# Mutating a nanobody against a cullin N-terminal domain protein

The target is a cullin N-terminal domain-containing protein from Rotaria sp. Silwood1, possibly just one domain of it. The site spans two helical stretches and their adjoining loops, and the binder is a 113-residue nanobody.

Target sequence: MLDIYKEYFEAPFVQDSAKFYQREATTFINENPINEYLRWVAQCLVDEENRIKSYLHPSTLEPILKILDNVLIRDNLDRILDEAEFLFNNSRNQGEHVSIIHSPIIALRIRFCALMPKQINVARSVL

Starting nanobody: QVQLQESGGGLVQPGGSLRLSCAASGTIVSRYPMGWYRQAPGKERELVASIYVNGKTQYAESVEGRFTISRDNVKNTLYLQMNSLKPEDTAMYYCRDRNSGSWGQGTQVTVSS

Co-folded model of the target and the binder:
């Protein structure tokens, strides 16, 4: 029944999640400092992983994390990198917030998104 | 294309006040986050004040309580009110549209000691 789960629940769920996070990210990045945005991104990653582990089939984890990387990090990468420069230059006012940017998990995801540009979705061979 | 013109800088005595203006075109100051930055001689450019789309403001610790960022949506102009100025506030001040990353040309503020 995994094919039924993927077609009727997972695919619509991933699509709806992408729309949700795109709207939330646009609002958040325009209303908050970039270090608070990155803290929010880190929390979204934790919350989605926990939700999938608790309530969903494990196959849903990779598509959701890919959506979060694309929508929250890759689509905003220029702004993240540009704004992060000034956080370092204003280090006295960036104590706790600089720690968030130096988080190994977020730093790795930002580096990954910078090295692996958003790829065009390949037509699915399954159907 | 975004164009930003700063004005209102000058020479002022310690304890004095100045109001900087940034006239914007090619962007709308209420639609995107806007910021004031400064660069003192021999130092890196630093963020001084931010205003976000929802009106939330944030300030560098060194200026909090003395500087106020605001905007006039009718004139499409960003402001920085600087009170209780100190010699360490001496710098070139820049306006920035933080969505496009565009900078103005800067206006010099000099606080004599």
């Amino acid at each position: 029944m995994l094919d039924i789960y993927k077609e009727y629940f997972e695919a619509p769920f991933v699509q709806d999640s992408a729309k949700f996070y795109q709207r939330e990210a646009t609002t958040f990045i325009n209303e908050n400092p970039i270090n608070e945005y990155l803290r929010w991104v880190a929390q979204c990653l934790v919350d989605e992983e926990n939700r999938i582990k608790s309530y969903l089939h494990p196959s849903t984890l990779e598509p959701i994390l890919k959506i979060l990387d694309n929508v929250l990090i890759r689509d905003n990468l220029d702004r993240i990198l540009d704004e992060a420069e000034f956080l370092f230059n204003n280090s006295r006012n960036q104590g706790e917030h600089v720690s968030i940017i130096h988080s190994p998990i977020i730093a790795l995801r930002i580096r990954f998104c910078a090295l692996m540009p958003k790829q065009i979705n390949v037509a699915r061979s399954v159907l | 294309q975004v164009q930003l013109q700063e004005s209102g800088g000058g020479l002022v005595q310690p304890g004095g006040s100045l109001r900087l203006s940034c006239a914007a075109s090619g962007t709308i100051v209420s639609r995107y986050p806007m910021g004031w930055y400064r660069q003192a001689p021999g130092k890196e450019r630093e963020l001084v004040a931010s205003i976000y789309v929802n009106g939330k403001t944030q300030y560098a610790e060194s200026v909090e309580g003395r500087f106020t960022i605001s905007r006039d949506n009718v004139k499409n102009t960003l402001y920085l009110q600087m009170n209780s100025l100190k010699p360490e506030d001496t710098a070139m001040y820049y306006c920035r549209d933080r969505n496009s990353g565009s900078w103005g040309q800067g206006t010099q503020v000099t606080v004599s000691s």

All structures and binding effects here are computed predictions, not experimental measurements. Numbering runs sequentially along each chain, without an antibody scheme.

At the start, the nanobody's CDR2 lies against target residues N30 to P33, while its CDR3 arginines, R96 and R98, pair with the target's D82 and E83. Framework residues Y37 and W103 rest on target F86. Each trial mutates the template, meaning the best design so far.

## CDR2 and the CDR3 arginines

In trial 1, introducing K56W into the binder sharply decreases its predicted affinity. The lysine hydrogen-bonds to target N32, whereas the tryptophan variant has no reliable placement on the target. A rigid, bulky ring probably fits poorly where a flexible polar chain reaches the amide.

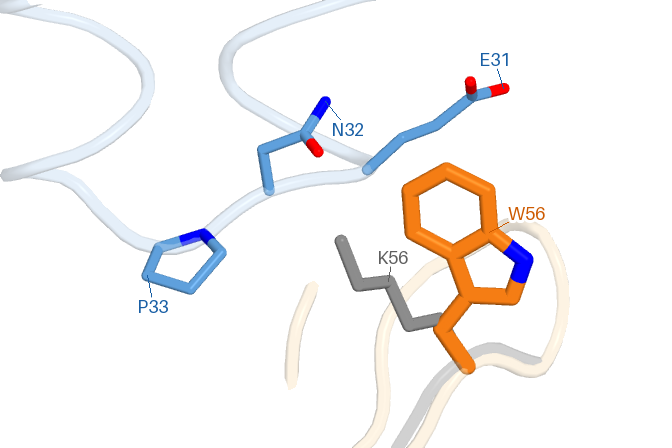
K56W laid onto the template's pose near target E31, N32 and P33, with the old side chain gray, the new one orange and target residues blue. Throughout, dashed lines are the polar contacts of just the one model drawn; some don't hold up in repeat predictions, and the text doesn't count them.

Relative to the template, Y52R in trial 2 weakens the predicted association. The tyrosine lies against target E31, N32 and P33. The arginine variant docks differently, forming salt bridges with target D82 and E83 while pressing against the like-charged R79. The new ion pairs apparently do not repay the lost ring packing and that repulsion.

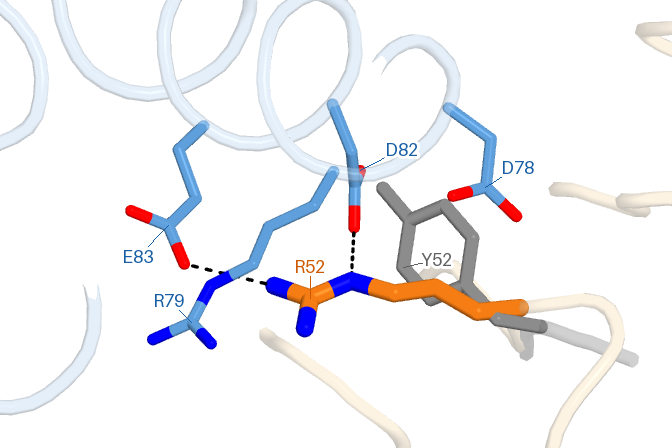
Y52R near target R79, D82 and E83, with the old binder laid onto the new pose.

In trial 3, the Y52D and R96S variant's modelled binding falls far below the template's. It gives up both the ring against target E31 to P33 and the salt bridge to D82, and no convincing complex emerges. Either loss could be responsible.

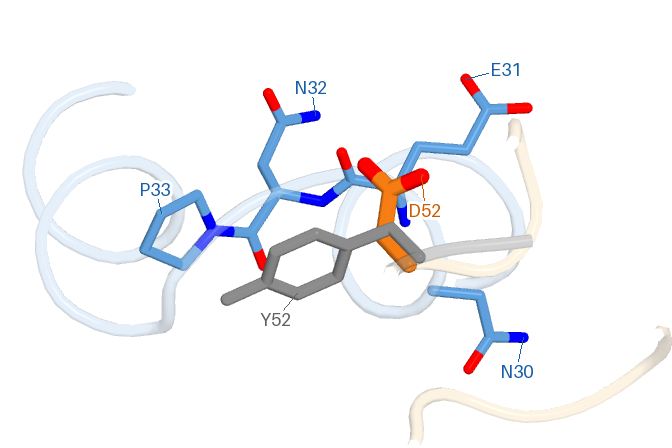
Y52D laid onto the template's pose beside target N30 to P33.

If the binder undergoes R96A alone, as in trial 4, its complex is expected to form far less readily. Alanine has neither the reach nor the charge to pair with target D82, and the docking becomes uncertain. This suggests that the salt bridge anchors the nanobody.

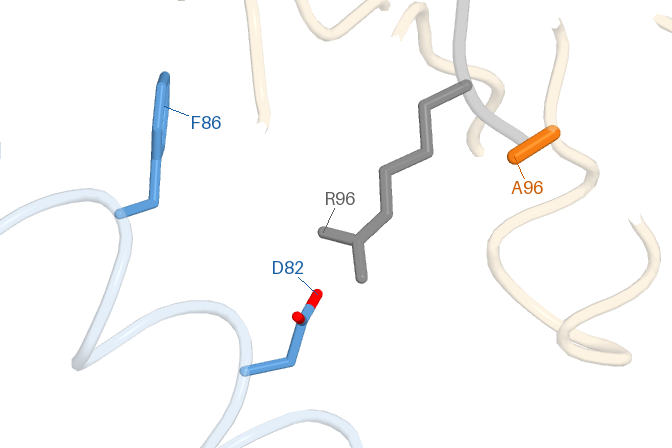
R96A beside target D82 and F86.

Introducing Q58L in trial 5 lowers the computed affinity. The glutamine touches target P33, but the leucine settles on F86. Binder Y37 leaves F86 and hydrogen-bonds to target D82, while binder Y52 gains packing and a hydrogen bond with E83. The leucine may be drawing the interface into a less favorable arrangement.

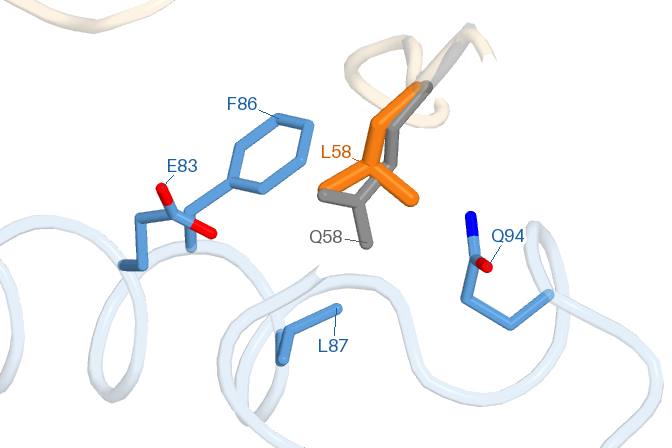
Q58L near target E83, F86 and L87, with the old binder laid onto the new pose.

Relative to the template, Y52N with R98M in trial 6 greatly weakens the modelled association. The aromatic packing on target E31 to P33 and the salt bridge to E83 are removed together, leaving no dependable binding mode. Their separate costs cannot be read from this pair.

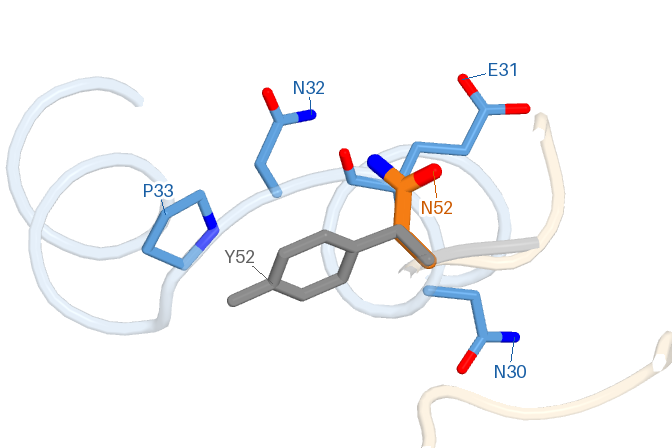
Y52N laid onto the template's pose next to target N30 to P33.

The R96Q variant of trial 7 is predicted to underperform the template by a wide margin. Glutamine is fairly long and can donate hydrogen bonds, yet the nanobody finds no clear position. Target D82 seems to need a charged partner, or arginine's full reach.

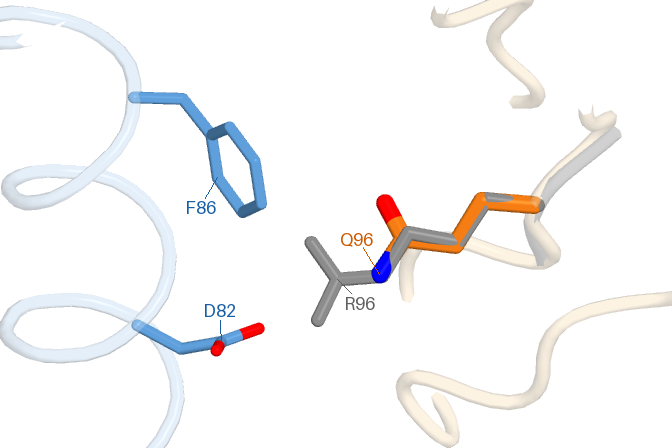
R96Q laid onto the template's pose near target D82 and F86.

If the binder takes on R96G and N99R, as in trial 8, the complex is predicted to form much less readily. Glycine removes the partner of target D82, and the new arginine replaces an asparagine that only grazes target R79. With no trustworthy docking, it appears that a positive charge further along CDR3 is no substitute for R96.

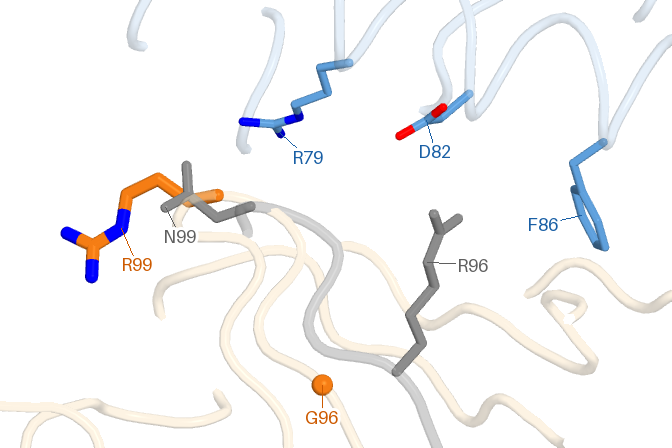
R96G and N99R with target R79, D82 and F86.

## Around target N30

Introducing V53A in trial 9 leaves the predicted affinity essentially unchanged. Like valine, alanine sits against target N30 and makes a backbone-to-backbone hydrogen bond with it. The main chain probably does most of the work here, and the template keeps its valine.

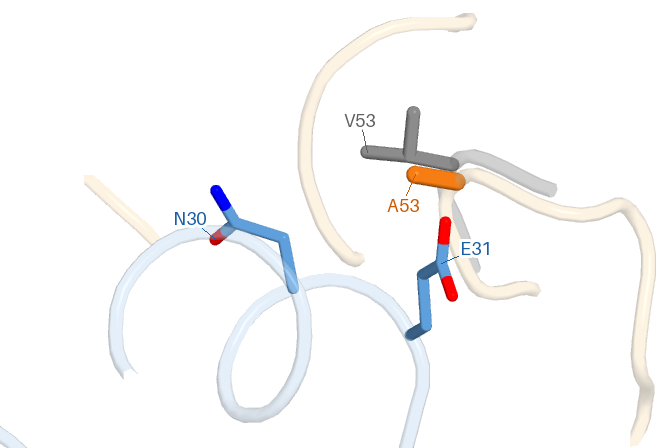
V53A beside target N30 and E31.

Relative to the template, P33I with R96W in trial 10 severely weakens the computed association. The binder's own P33, in CDR1, normally nestles against target N30 and R79, but this variant cannot be placed with any assurance. Losing the R96 bridge to target D82 could be enough to explain that, so the isoleucine's effect is unknown.

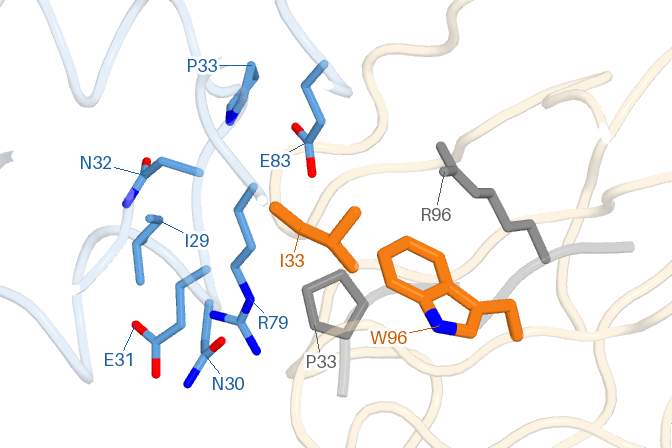
P33I and R96W, with target residues including N30, R79 and E83.

In trial 11, the P33A variant's predicted binding falls far short of the template's. Even with R96 present, no well-defined complex remains. Proline's ring may matter both for its fit against target N30 and R79 and for restraining the CDR1 backbone.

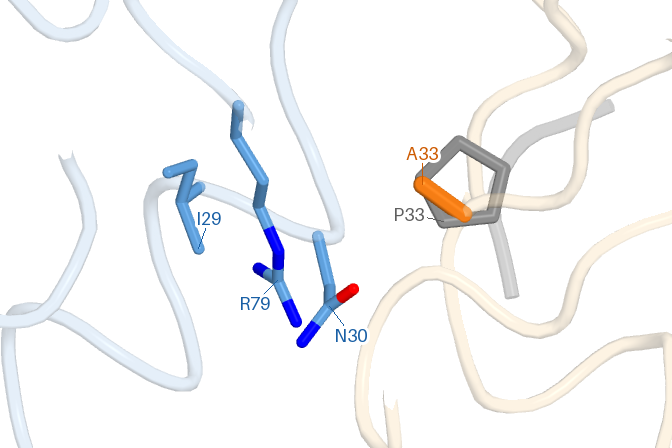
Binder P33A near target I29, N30 and R79.

## The helix bearing target D82 and E83

If the binder undergoes R98V, as in trial 12, its complex is expected to form more readily. The salt bridge to target E83 gives way to valine packing against R79 and E83, and framework R45 gains a backbone hydrogen bond to target N89. A compact, neutral side chain may suit this spot because the acid has a positive neighbor in R79. R98V is carried into the template.

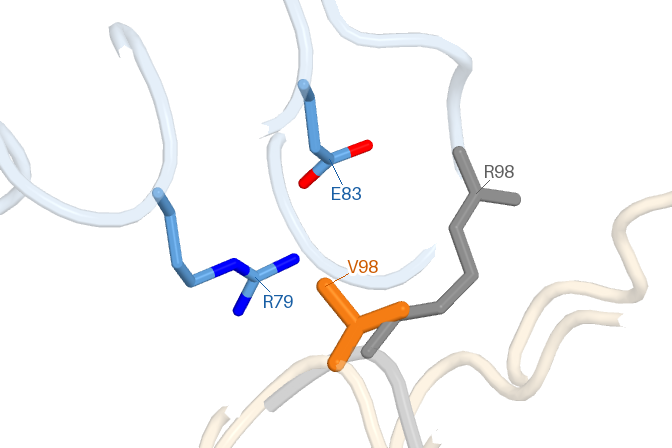
R98V with target R79 and E83.

Introducing R96T into this new template in trial 13 greatly decreases the modelled affinity. Threonine cannot make the salt bridge to target D82, and the nanobody's placement is again unresolved. The neighboring arginines looked alike in their starting contacts, yet only R98 appears dispensable.

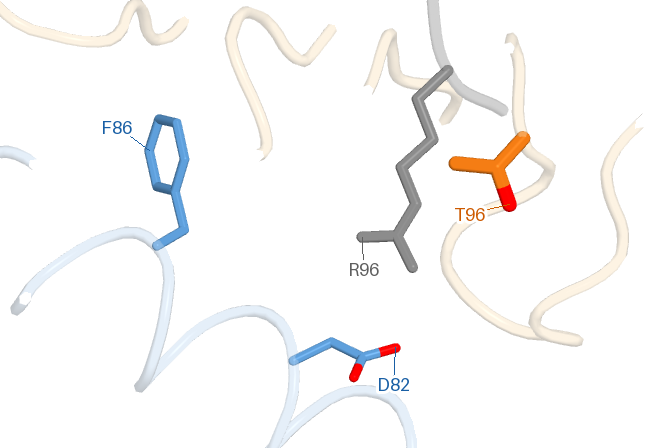
R96T next to target D82 and F86.

## The CDR2 face and the interface rim

Relative to the template, Y52S in trial 14 weakens the predicted association drastically. The tyrosine here spans target N30 through P33, a surface serine is too small to cover, and no credible docking is found. Since serine also has a hydroxyl, the large ring is probably what counts.

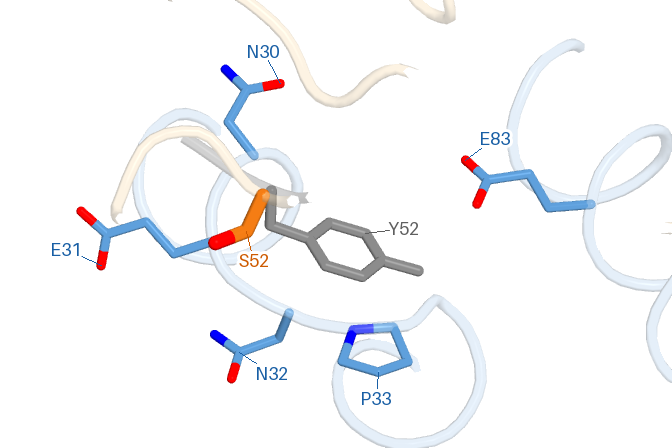
Y52S laid onto the template's pose near target N30 to P33 and E83.

In trial 15, the K56R and Q58A variant's computed binding outperforms the template's. R56 keeps the hydrogen bond to target N32 and adds packing on P33 and a salt bridge to E36. Binder position 58 trades its contact with target P33 for one with F88. Elsewhere, binder R45 loses its bond to target N89, and binder V98 its contact with R79. The gains seem to outweigh the losses, though neither mutation can be credited alone. Both join R98V in the template.

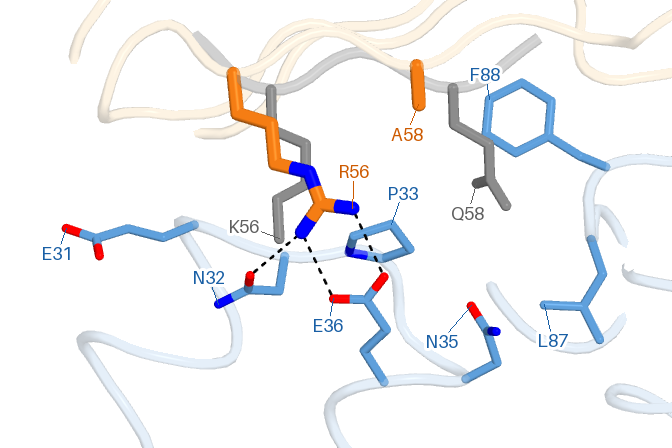
K56R and Q58A with target N32, P33, E36 and F88.

If the binder undergoes R56K and V98F, as in trial 16, the complex is predicted to form less readily. Lysine still engages target N32 and E36 but no longer lies on P33, while phenylalanine touches target E83 as valine did. The cost could come from the lost packing, the added bulk or both.

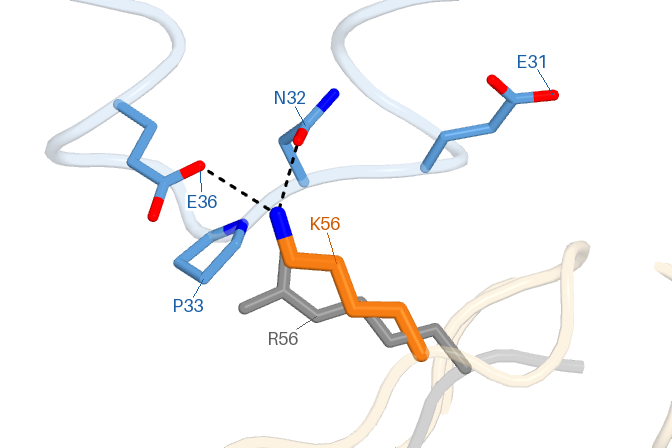
R56K beside target N32, P33 and E36.

Introducing N99Y in trial 17 steeply decreases the predicted affinity. The asparagine merely brushes target R79, while the tyrosine holds no consistent contact and the nanobody shifts on the target. Losing so faint a contact does not explain so large an effect.

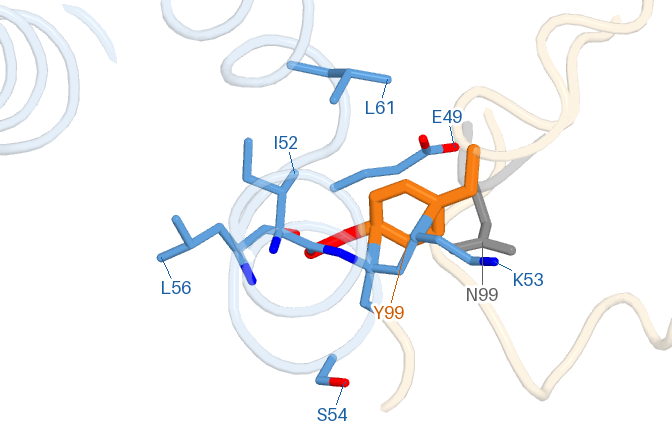
N99Y with target E49, I52, K53 and L56, the old binder laid onto the new pose.

Relative to the template, Y59K with R96S in trial 18 greatly weakens the modelled association. Binder Y59 only skims target F88 and N90, whereas R96 supplies the bridge to D82. The variant has no settled binding mode, as with every other R96 replacement, so it says little about Y59K itself.

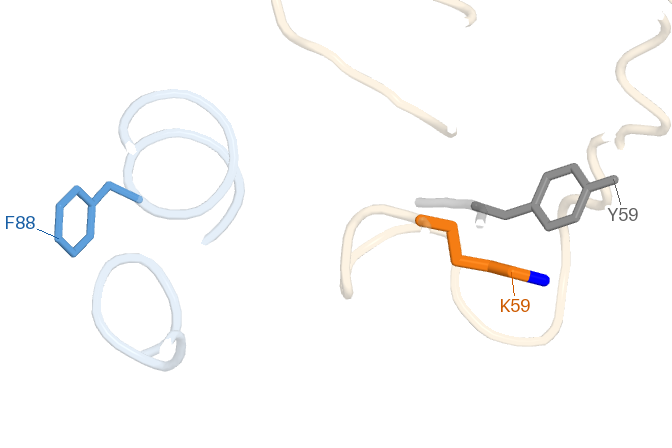
Y59K near target F88.

## The whole interface

The best design overall comes from trial 15 and carries K56R, Q58A and R98V. It is predicted to bind better than the starting nanobody, with moderate confidence in the modelled interface.

Final sequence: QVQLQESGGGLVQPGGSLRLSCAASGTIVSRYPMGWYRQAPGKERELVASIYVNGRTAYAESVEGRFTISRDNVKNTLYLQMNSLKPEDTAMYYCRDVNSGSWGQGTQVTVSS

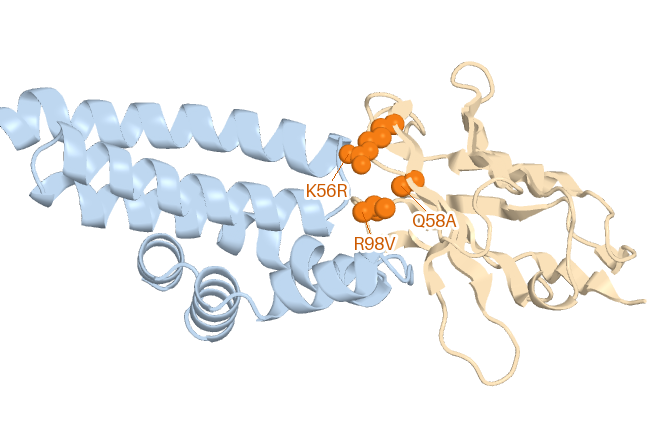
The final complex, with the target pale blue, the binder pale orange and the side chains of K56R, Q58A and R98V as orange spheres.

The predictions favor a binder that keeps R96 opposite target D82, an aromatic Y52 across target N30 to P33, and the CDR1 proline against target N30. Every replacement tried at these positions lowers predicted binding. Binder position 53 accepts valine or alanine, both preserving the backbone bond to N30.

Around that core, they favor a long, positive side chain at binder position 56, reaching target N32 and E36, together with a small one at 58 beside F88. At 98, compact valine is preferred to arginine despite the lost salt bridge. Framework Y37, R45, L47 and W103 gather around target F86, and binder E61 hydrogen-bonds to target N90 and S91, though no trial tests these positions.

The changes to avoid, on these predictions, also include tryptophan at 56, leucine at 58 and tyrosine at 99. An additional salt bridge is no guarantee of improvement either: this surface appears to reward positive charge facing D82 and perhaps E36, and neutral packing beside E83.